The target is a tetratricopeptide repeat-containing protein from Candidatus Kryptonia: MKNKVLFLTLLMLLFGCSRNSKLDPLKKAEDEHQKGNIKRAIEIYTEFVRANPQNPRAPEVLFKLAQIYLNELKMPTKSTEFFNKIVEDYPKSKEAMKALFMIGFIYANELNDYEKAKIYYQKFLDLYPNSELAVSAKFELENLGRKPEELVK

The starting binder is a 123-residue nanobody (VHH): QVQLVESGGGLVQAGGSLRLSCAASGRTFNIFEMGWFRQAPGKERESVAAIRLIKGVTHYADSVKGRFTISRDNSKNTVYLQMNSLKPEDTAVYYCAARDPLRPSPGTLYAYWGQGTQVTVSS

This is the structural model for those sequences.
């Protein structure tokens, strides 16, 4: 009896995973990304958000797109565009706080645009003064433009 | 969720060379930058070198420019510090560190730290 229940439970997990990957475009995009098919992953993610802007996972997908453009494609300006879309179109999402921080971070550390970095970090502190990233935002804002060797701790 | 393991430390005579390695494991996708720090007895920890893992851009402390080189492997999960023309003042514990901008790290940019490896340069 216990072996029969364990077998059925395992079988349901196997079928669930297989079916979900075939019917779930986000799972397909994740698989393509992990295989190194970066452009295909972007295509699937981009189409998902275009067709499903009200889906509760849309800000999560936008966040993934922003990370891919930053880390995989080395396109920091394009990355900020996706993070800005989260902040503007999904301001109450759990991703919005981290997206706003990342905009300031990218301007400071990838684009060396300290004027914009200051604006976005200050906006972050105004909106999220008690968040887990508030200490990091204060540190970044206080040290804009300083050389990495001056920031030892 | 990121673990860093240093290796390659040891005892070397002044003028000699050592190569340190740092292997990163775990959830490394969000790691933006890795670097080396050092701390000599009775002194504050100081930055030595850093590398942006995707762009490959490097930074060096003035005290090591021209003598030390930071590099990475193709997987971007291991960074190296080639230390040439070593001096007694390079004697320290060398720490690998990793920067994830979304991981809170009060007072520092680096959220993850290794255990350190001793480098001793005899005169």
């Amino acid at each position: 009896m216990k072996n029969k229940v364990l077998f059925l439970t395992l079988l349901m997990l196997l079928f669930g995973c297989s079916r979900n990957s075939k019917l779930d475009p986000l799972k397909k995009a994740e698989d393509e990304h992990q295989k190194g098919n970066i452009k295909r992953a972007i295509e699937i993610y981009t189409e998902f958000v275009r067709a499903n802007p009200q889906n509760p996972r849309a800000p999560e997908v936008l966040f993934k797109l922003a990370q891919i453009y930053l880390n995989e494609l080395k396109m920091p300006t394009k990355s900020t565009e996706f993070f800005n879309k989260i902040v503007e179109d999904y301001p109450k999402s759990k991703e919005a706080m981290k997206a706003l921080f990342m905009i300031g971070f990218i301007y400071a550390n990838e684009l060396n645009d300290y004027e914009k970095a200051k604006i976005y970090y200050q906006k972050f502190l105004d909106l999220y003064p008690n968040s887990e990233l508030a200490v990091s935002a204060k540190f970044e804002l206080e040290n804009l433009g300083r050389k990495p060797e001056e920031l030892v701790k | 969720q990121v673990q860093l393991v240093e290796s390659g430390g040891g005892l070397v005579q002044a003028g000699g060379s050592l190569r340190l390695s740092c292997a990163a494991s775990g959830r490394t996708f969000n790691i933006f930058e890795m670097g080396w720090f050092r701390q000599a007895p009775g002194k504050e920890r100081e930055s030595v070198a850093a590398i942006r893992l995707i762009k490959g851009v490097t930074h060096y402390a003035d005290s090591v420019k021209g003598r030390f080189t930071i590099s990475r492997d193709n997987s971007k999960n291991t960074v190296y510090l080639q230390m040439n023309s070593l001096k007694p003042e390079d004697t320290a514990v060398y720490y690998c560190a990793a920067r994830d901008p979304l991981r809170p790290s009060p007072g520092t940019l680096y959220a993850y730290w290794g255990q350190g490896t001793q480098v001793t340069v005899s005169s």

Residues are numbered sequentially along each chain, not by an antibody scheme. The site is largely helical. Target M102 and F105 form a hydrophobic patch that meets the binder's CDR3, while target Q67, N71, N109 and E110 offer polar groups to CDR1 and CDR2. Target F139, P148, L151 and V152 provide further nonpolar surface near the C-terminus. All structures and outcomes described here are computed rather than measured. Each step modifies the parent, the best design so far.

## Step 1: R99->N

The R99->N variant shows a large predicted loss in affinity. In the parent, CDR3 residue R99 lies against target F105 and forms a salt bridge with target E140. Asparagine has neither the reach nor the charge, which probably explains why the variant cannot be placed reliably on the target.

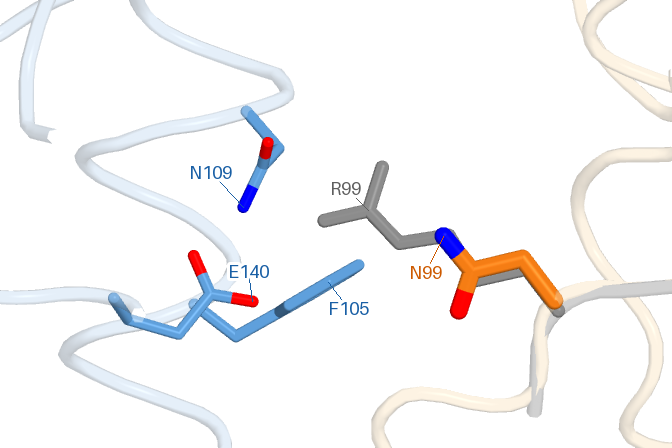
R99->N overlaid on the parent's pose, with the old side chain gray, the new one orange, and target F105, N109 and E140 blue. Each close-up shows one of several predicted models, with close polar atoms joined by dashes; a bond that most other predictions lack is treated as absent in the text.

## Step 2: F32->D and K55->G

The variant with F32->D and K55->G is expected to lose affinity. Parent F32 in CDR1 contacts target F105 and E110, and K55 in CDR2 also meets E110. No dependable binding geometry emerges. Adding an acid and removing a base near a glutamate may be unfavorable, but the two effects are not separated.

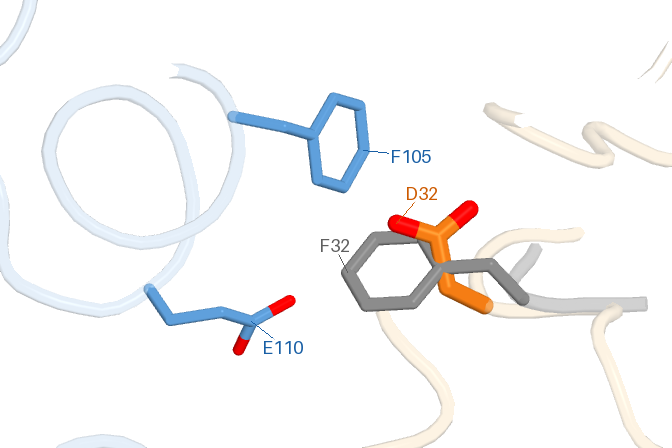
F32->D beside target F105 and E110.

## Step 3: T108->Q and L109->P

If T108->Q and L109->P are made in CDR3, the nanobody is predicted to bind better. Proline keeps leucine's contacts with target F139 and L151, and binder position 108 only grazes the target before and after. Elsewhere, binder A50 and W113 gain contacts with target P148 and V152, respectively, and binder I54 trades target N71 for E110. Proline may restrain the loop in a helpful shape. Both substitutions are carried forward.

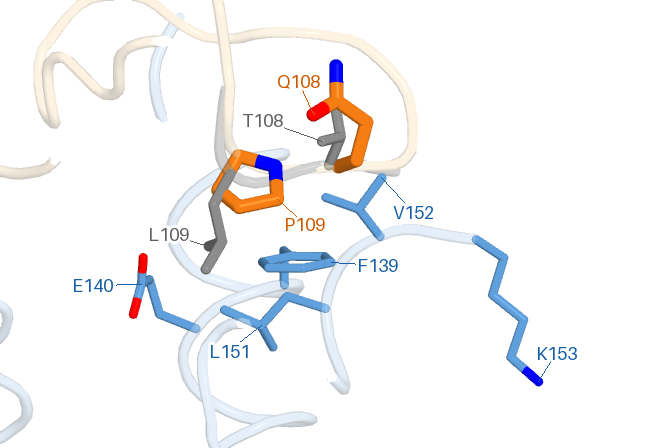
T108->Q and L109->P near target F139, L151, V152 and K153.

## Step 4: L102->S and P104->I

Relative to the parent, L102->S with P104->I makes a much poorer predicted binder. In CDR3, L102 rests on target F63, K98 and M102, whereas P104 only brushes the surface. The variant has no reliable placement. Small, polar serine plausibly gives up hydrophobic packing, although the proline replacement may also contribute.

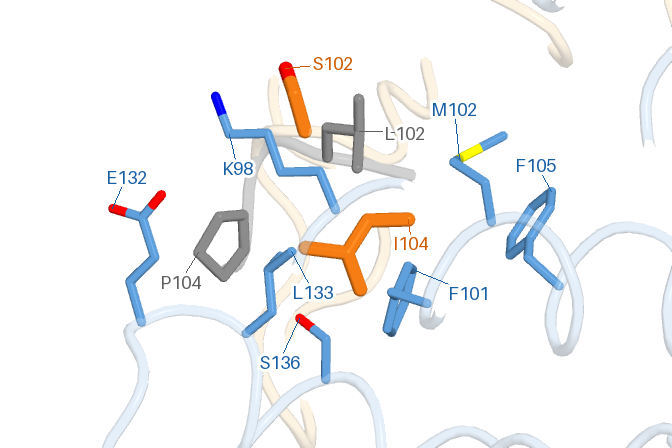
L102->S and P104->I overlaid on the parent's pose, near target K98, M102, E132 and L133.

## Step 5: P104->V and P109->Q

Combining P104->V and P109->Q gives a large computed loss in affinity. Valine makes only marginal contact, with target S136, and glutamine retains target F139 but loses L151. The binder shifts, dropping contacts from its F32 and S47. Removing two prolines may loosen CDR3.

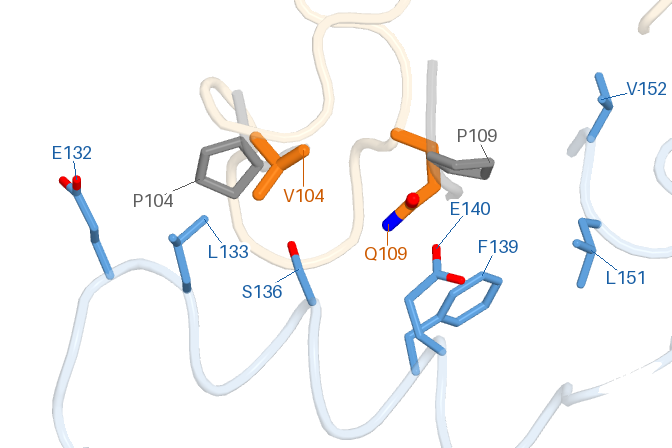
P104->V and P109->Q near target S136, F139 and L151.

## Step 6: F32->I and P101->I

The variant with F32->I and P101->I is expected to lose much of its affinity. Both parent residues touch target F105, and P101 in CDR3 also meets target M102. The modelled complex is uncertain. Branched isoleucines may fit this patch less well than the two rings, though neither substitution can be blamed alone.

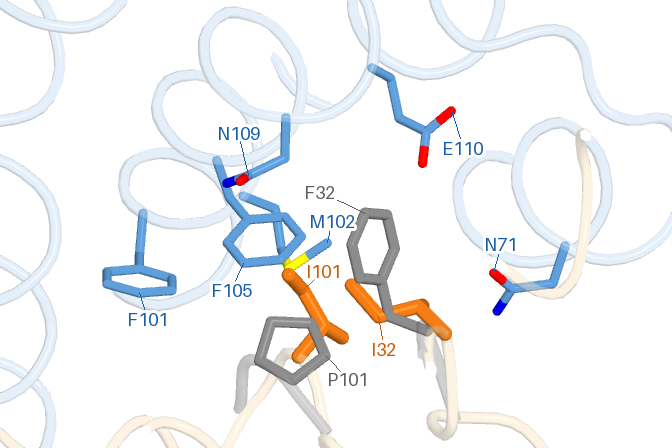
F32->I and P101->I overlaid on the parent's pose, near target M102, F105 and E110.

## Step 7: F32->D and I54->Y

If F32->D and I54->Y are made, predicted binding is far worse. Parent F32 contacts target F105, N109 and E110, and I54 in CDR2 lies against target L70, K74 and E110. The variant finds no convincing pose. Aspartate may repel target E110, and tyrosine may be too bulky for its site.

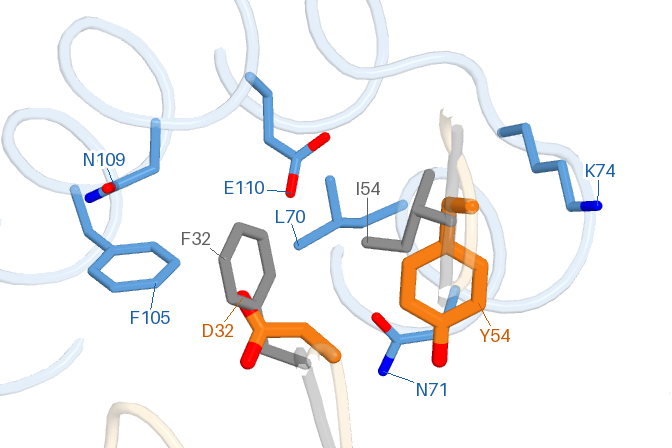
F32->D and I54->Y near target L70, K74, F105 and E110.

## Step 8: F32->Y

Relative to the parent, F32->Y makes a better predicted binder. The ring stays on target F105, exchanges target N109 and E110 for L70, N71 and M102, and gains a hydrogen bond to N71. Binder R99 adds a hydrogen bond to target N109. Tyrosine appears to suit a hydrophobic patch with a polar rim, and it is carried forward.

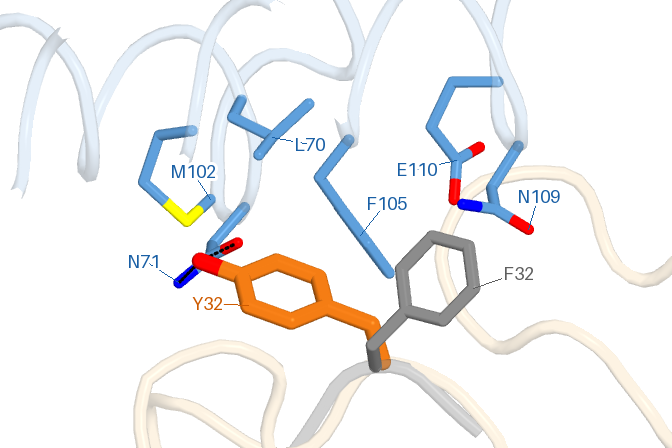
F32->Y among target L70, N71, M102 and F105.

## Step 9: P104->N

The P104->N variant shows a large predicted loss in affinity. Proline, which in this parent lies against target E132 and L133, gives way to hydrogen bonds with target S136 and E140. However, binder R99 loses its packing on target F105, and binder W113 leaves target V152. The new bonds apparently cannot repay the lost packing or loop rigidity.

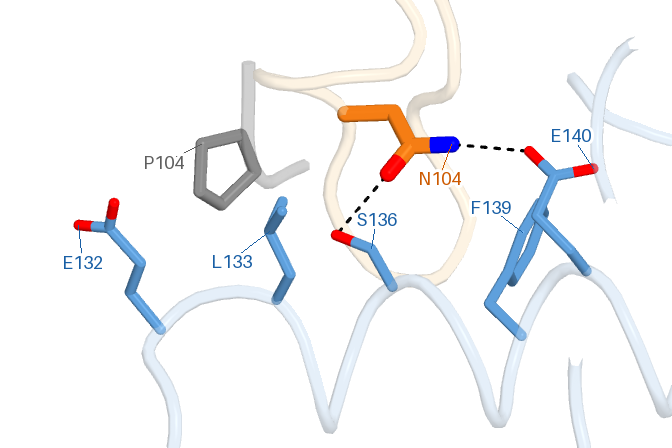
P104->N near target E132, L133, S136 and E140.

## Step 10: I54->T

The I54->T variant is expected to lose affinity. Packing against target L70, N71, K74 and E110 is replaced by a hydrogen bond to E110. Binder Y32 also turns to target E110, leaving L70 and N71. The larger, nonpolar isoleucine may both cover this surface and help position the tyrosine.

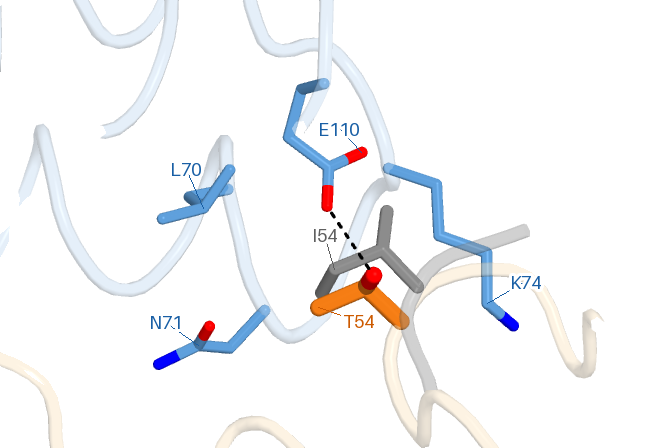
I54->T near target L70, N71, K74 and E110.

## Step 11: R52->S

If R52->S is made in CDR2, the nanobody is predicted to bind worse. Arginine lies against target N109 and hydrogen-bonds to its backbone. Serine only skims target E110 and is presumably too short to replace either interaction.

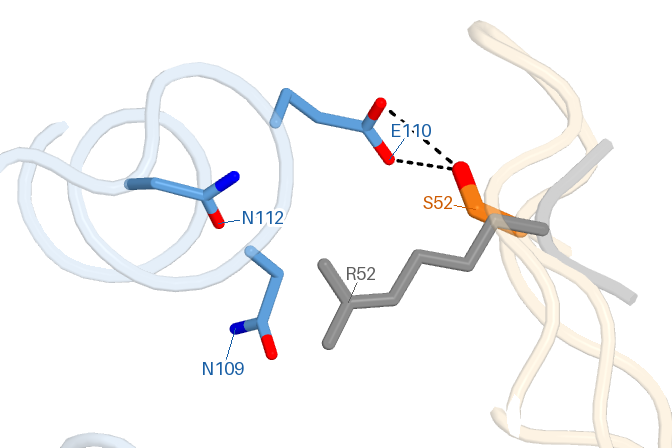
R52->S near target N109, E110 and N112.

## Step 12: F29->N and S105->T

Relative to the parent, F29->N with S105->T makes a better predicted binder. CDR1 position 29 keeps its backbone hydrogen bond to target N71 but sheds packing on target H33, Q67 and N71. CDR3 position 105 remains at the fringe, near target S136. Binder A50 and H59 gain contacts with target P148 and E149, respectively, while binder L102 loses target F63. These contacts do not clearly explain the gain. Both substitutions are carried forward.

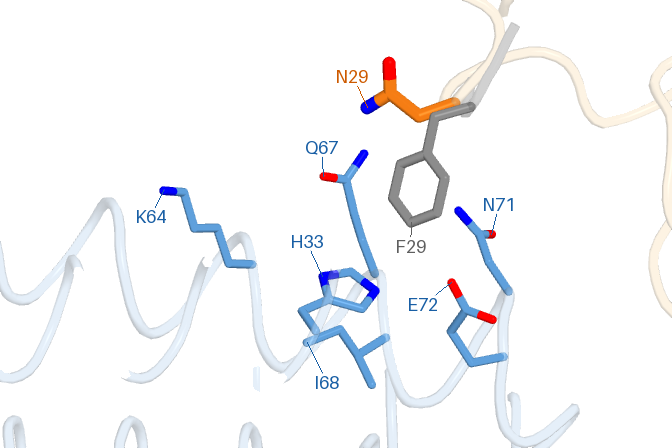
F29->N near target H33, Q67 and N71.

## Step 13: Y32->F

The reversion Y32->F gives a computed loss in affinity. Without the hydroxyl, the hydrogen bond to target N71 disappears and the ring returns to its earlier contacts with target F105, N109 and E110. Binder R99 also loses its bond to target N109. Together with step 8, this suggests that the hydroxyl orients the ring.

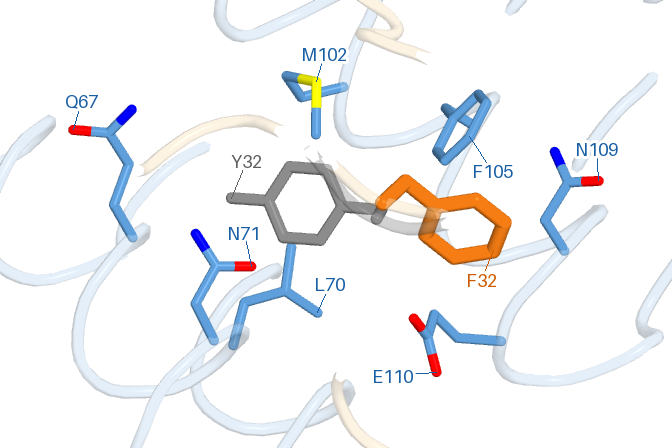
Y32->F near target N71, F105, N109 and E110.

## Step 14: P109->L

The P109->L variant is expected to lose affinity. Leucine meets target P148 instead of F139 and L151, and binder A50 loses its contact with P148. Because binder Q108 is unchanged, this reversion shows a contribution from proline itself, possibly through loop shape.

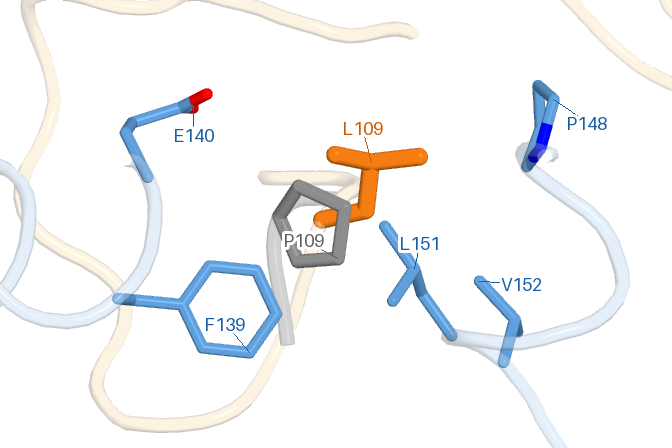
P109->L near target F139, P148 and L151.

## Step 15: Y32->N and Q108->S

If Y32->N and Q108->S are made, predicted binding is far worse. Asparagine still touches target F105 and hydrogen-bonds to target E110, but no longer reaches L70, N71 or M102. Binder position 108 stays peripheral. Loss of the aromatic ring is the likelier cause, although it is not isolated.

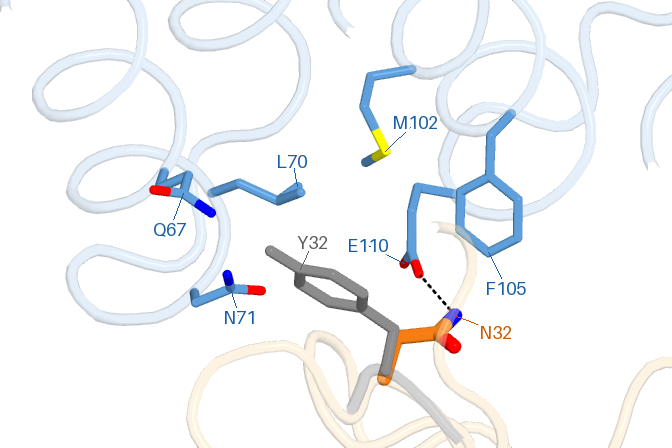
Y32->N near target L70, N71, M102, F105 and E110.

## Step 16: R52->S and R99->F

Relative to the parent, R52->S with R99->F makes a much poorer predicted binder. Both arginines hydrogen-bond to target N109, and R99 also pairs with target E140. The variant cannot be positioned with confidence. Phenylalanine could in principle pack against target F105, but its side chain offers neither charge nor a hydrogen-bond donor.

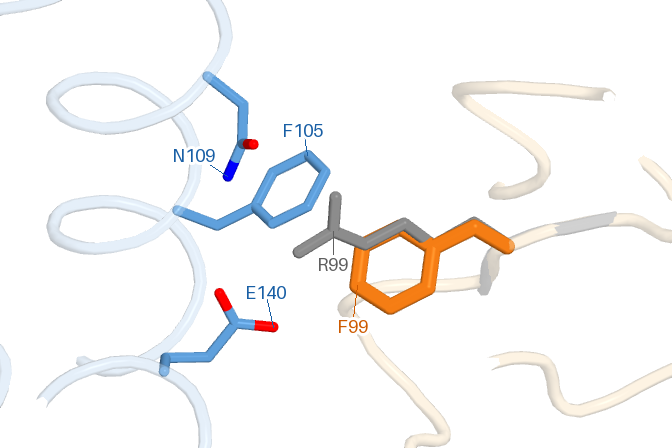
R99->F overlaid on the parent's pose, near target F105, N109 and E140.

## Final design and target preferences

The best design comes from step 12 and carries F29->N, F32->Y, S105->T, T108->Q and L109->P: QVQLVESGGGLVQAGGSLRLSCAASGRTNNIYEMGWFRQAPGKERESVAAIRLIKGVTHYADSVKGRFTISRDNSKNTVYLQMNSLKPEDTAVYYCAARDPLRPTPGQPYAYWGQGTQVTVSS

It is predicted to bind far better than the starting nanobody, and its interface is modelled with confidence.

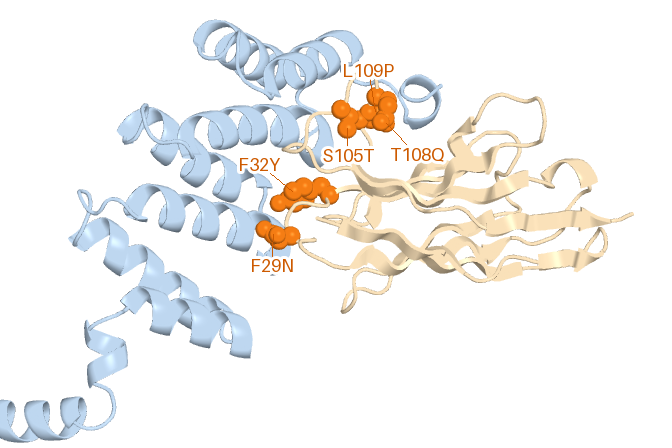
The final complex, with the target pale blue, the binder pale orange, and side chains that differ from the start as orange spheres.

The predictions favor a binder that covers target M102 and F105 while satisfying the polar groups around them. At binder position 32 this means tyrosine, which packs on the patch and bonds to target N71. Arginine is favored at 99, reaching target F105, N109 and E140, and at 52, reaching the backbone of target N109. Nonpolar isoleucine suits binder position 54, and proline suits 104 and 109. Binder P101 and L102 also cover the patch, although they are tested only in paired substitutions. The individual value of binder N29, T105 and Q108 is unresolved.

The predictions disfavor shortening either arginine, replacing the CDR3 prolines tested, and trading nonpolar packing for new hydrogen bonds at binder positions 54 or 104. Every variant without an aromatic ring at 32 also fares worse, though each carries a second substitution.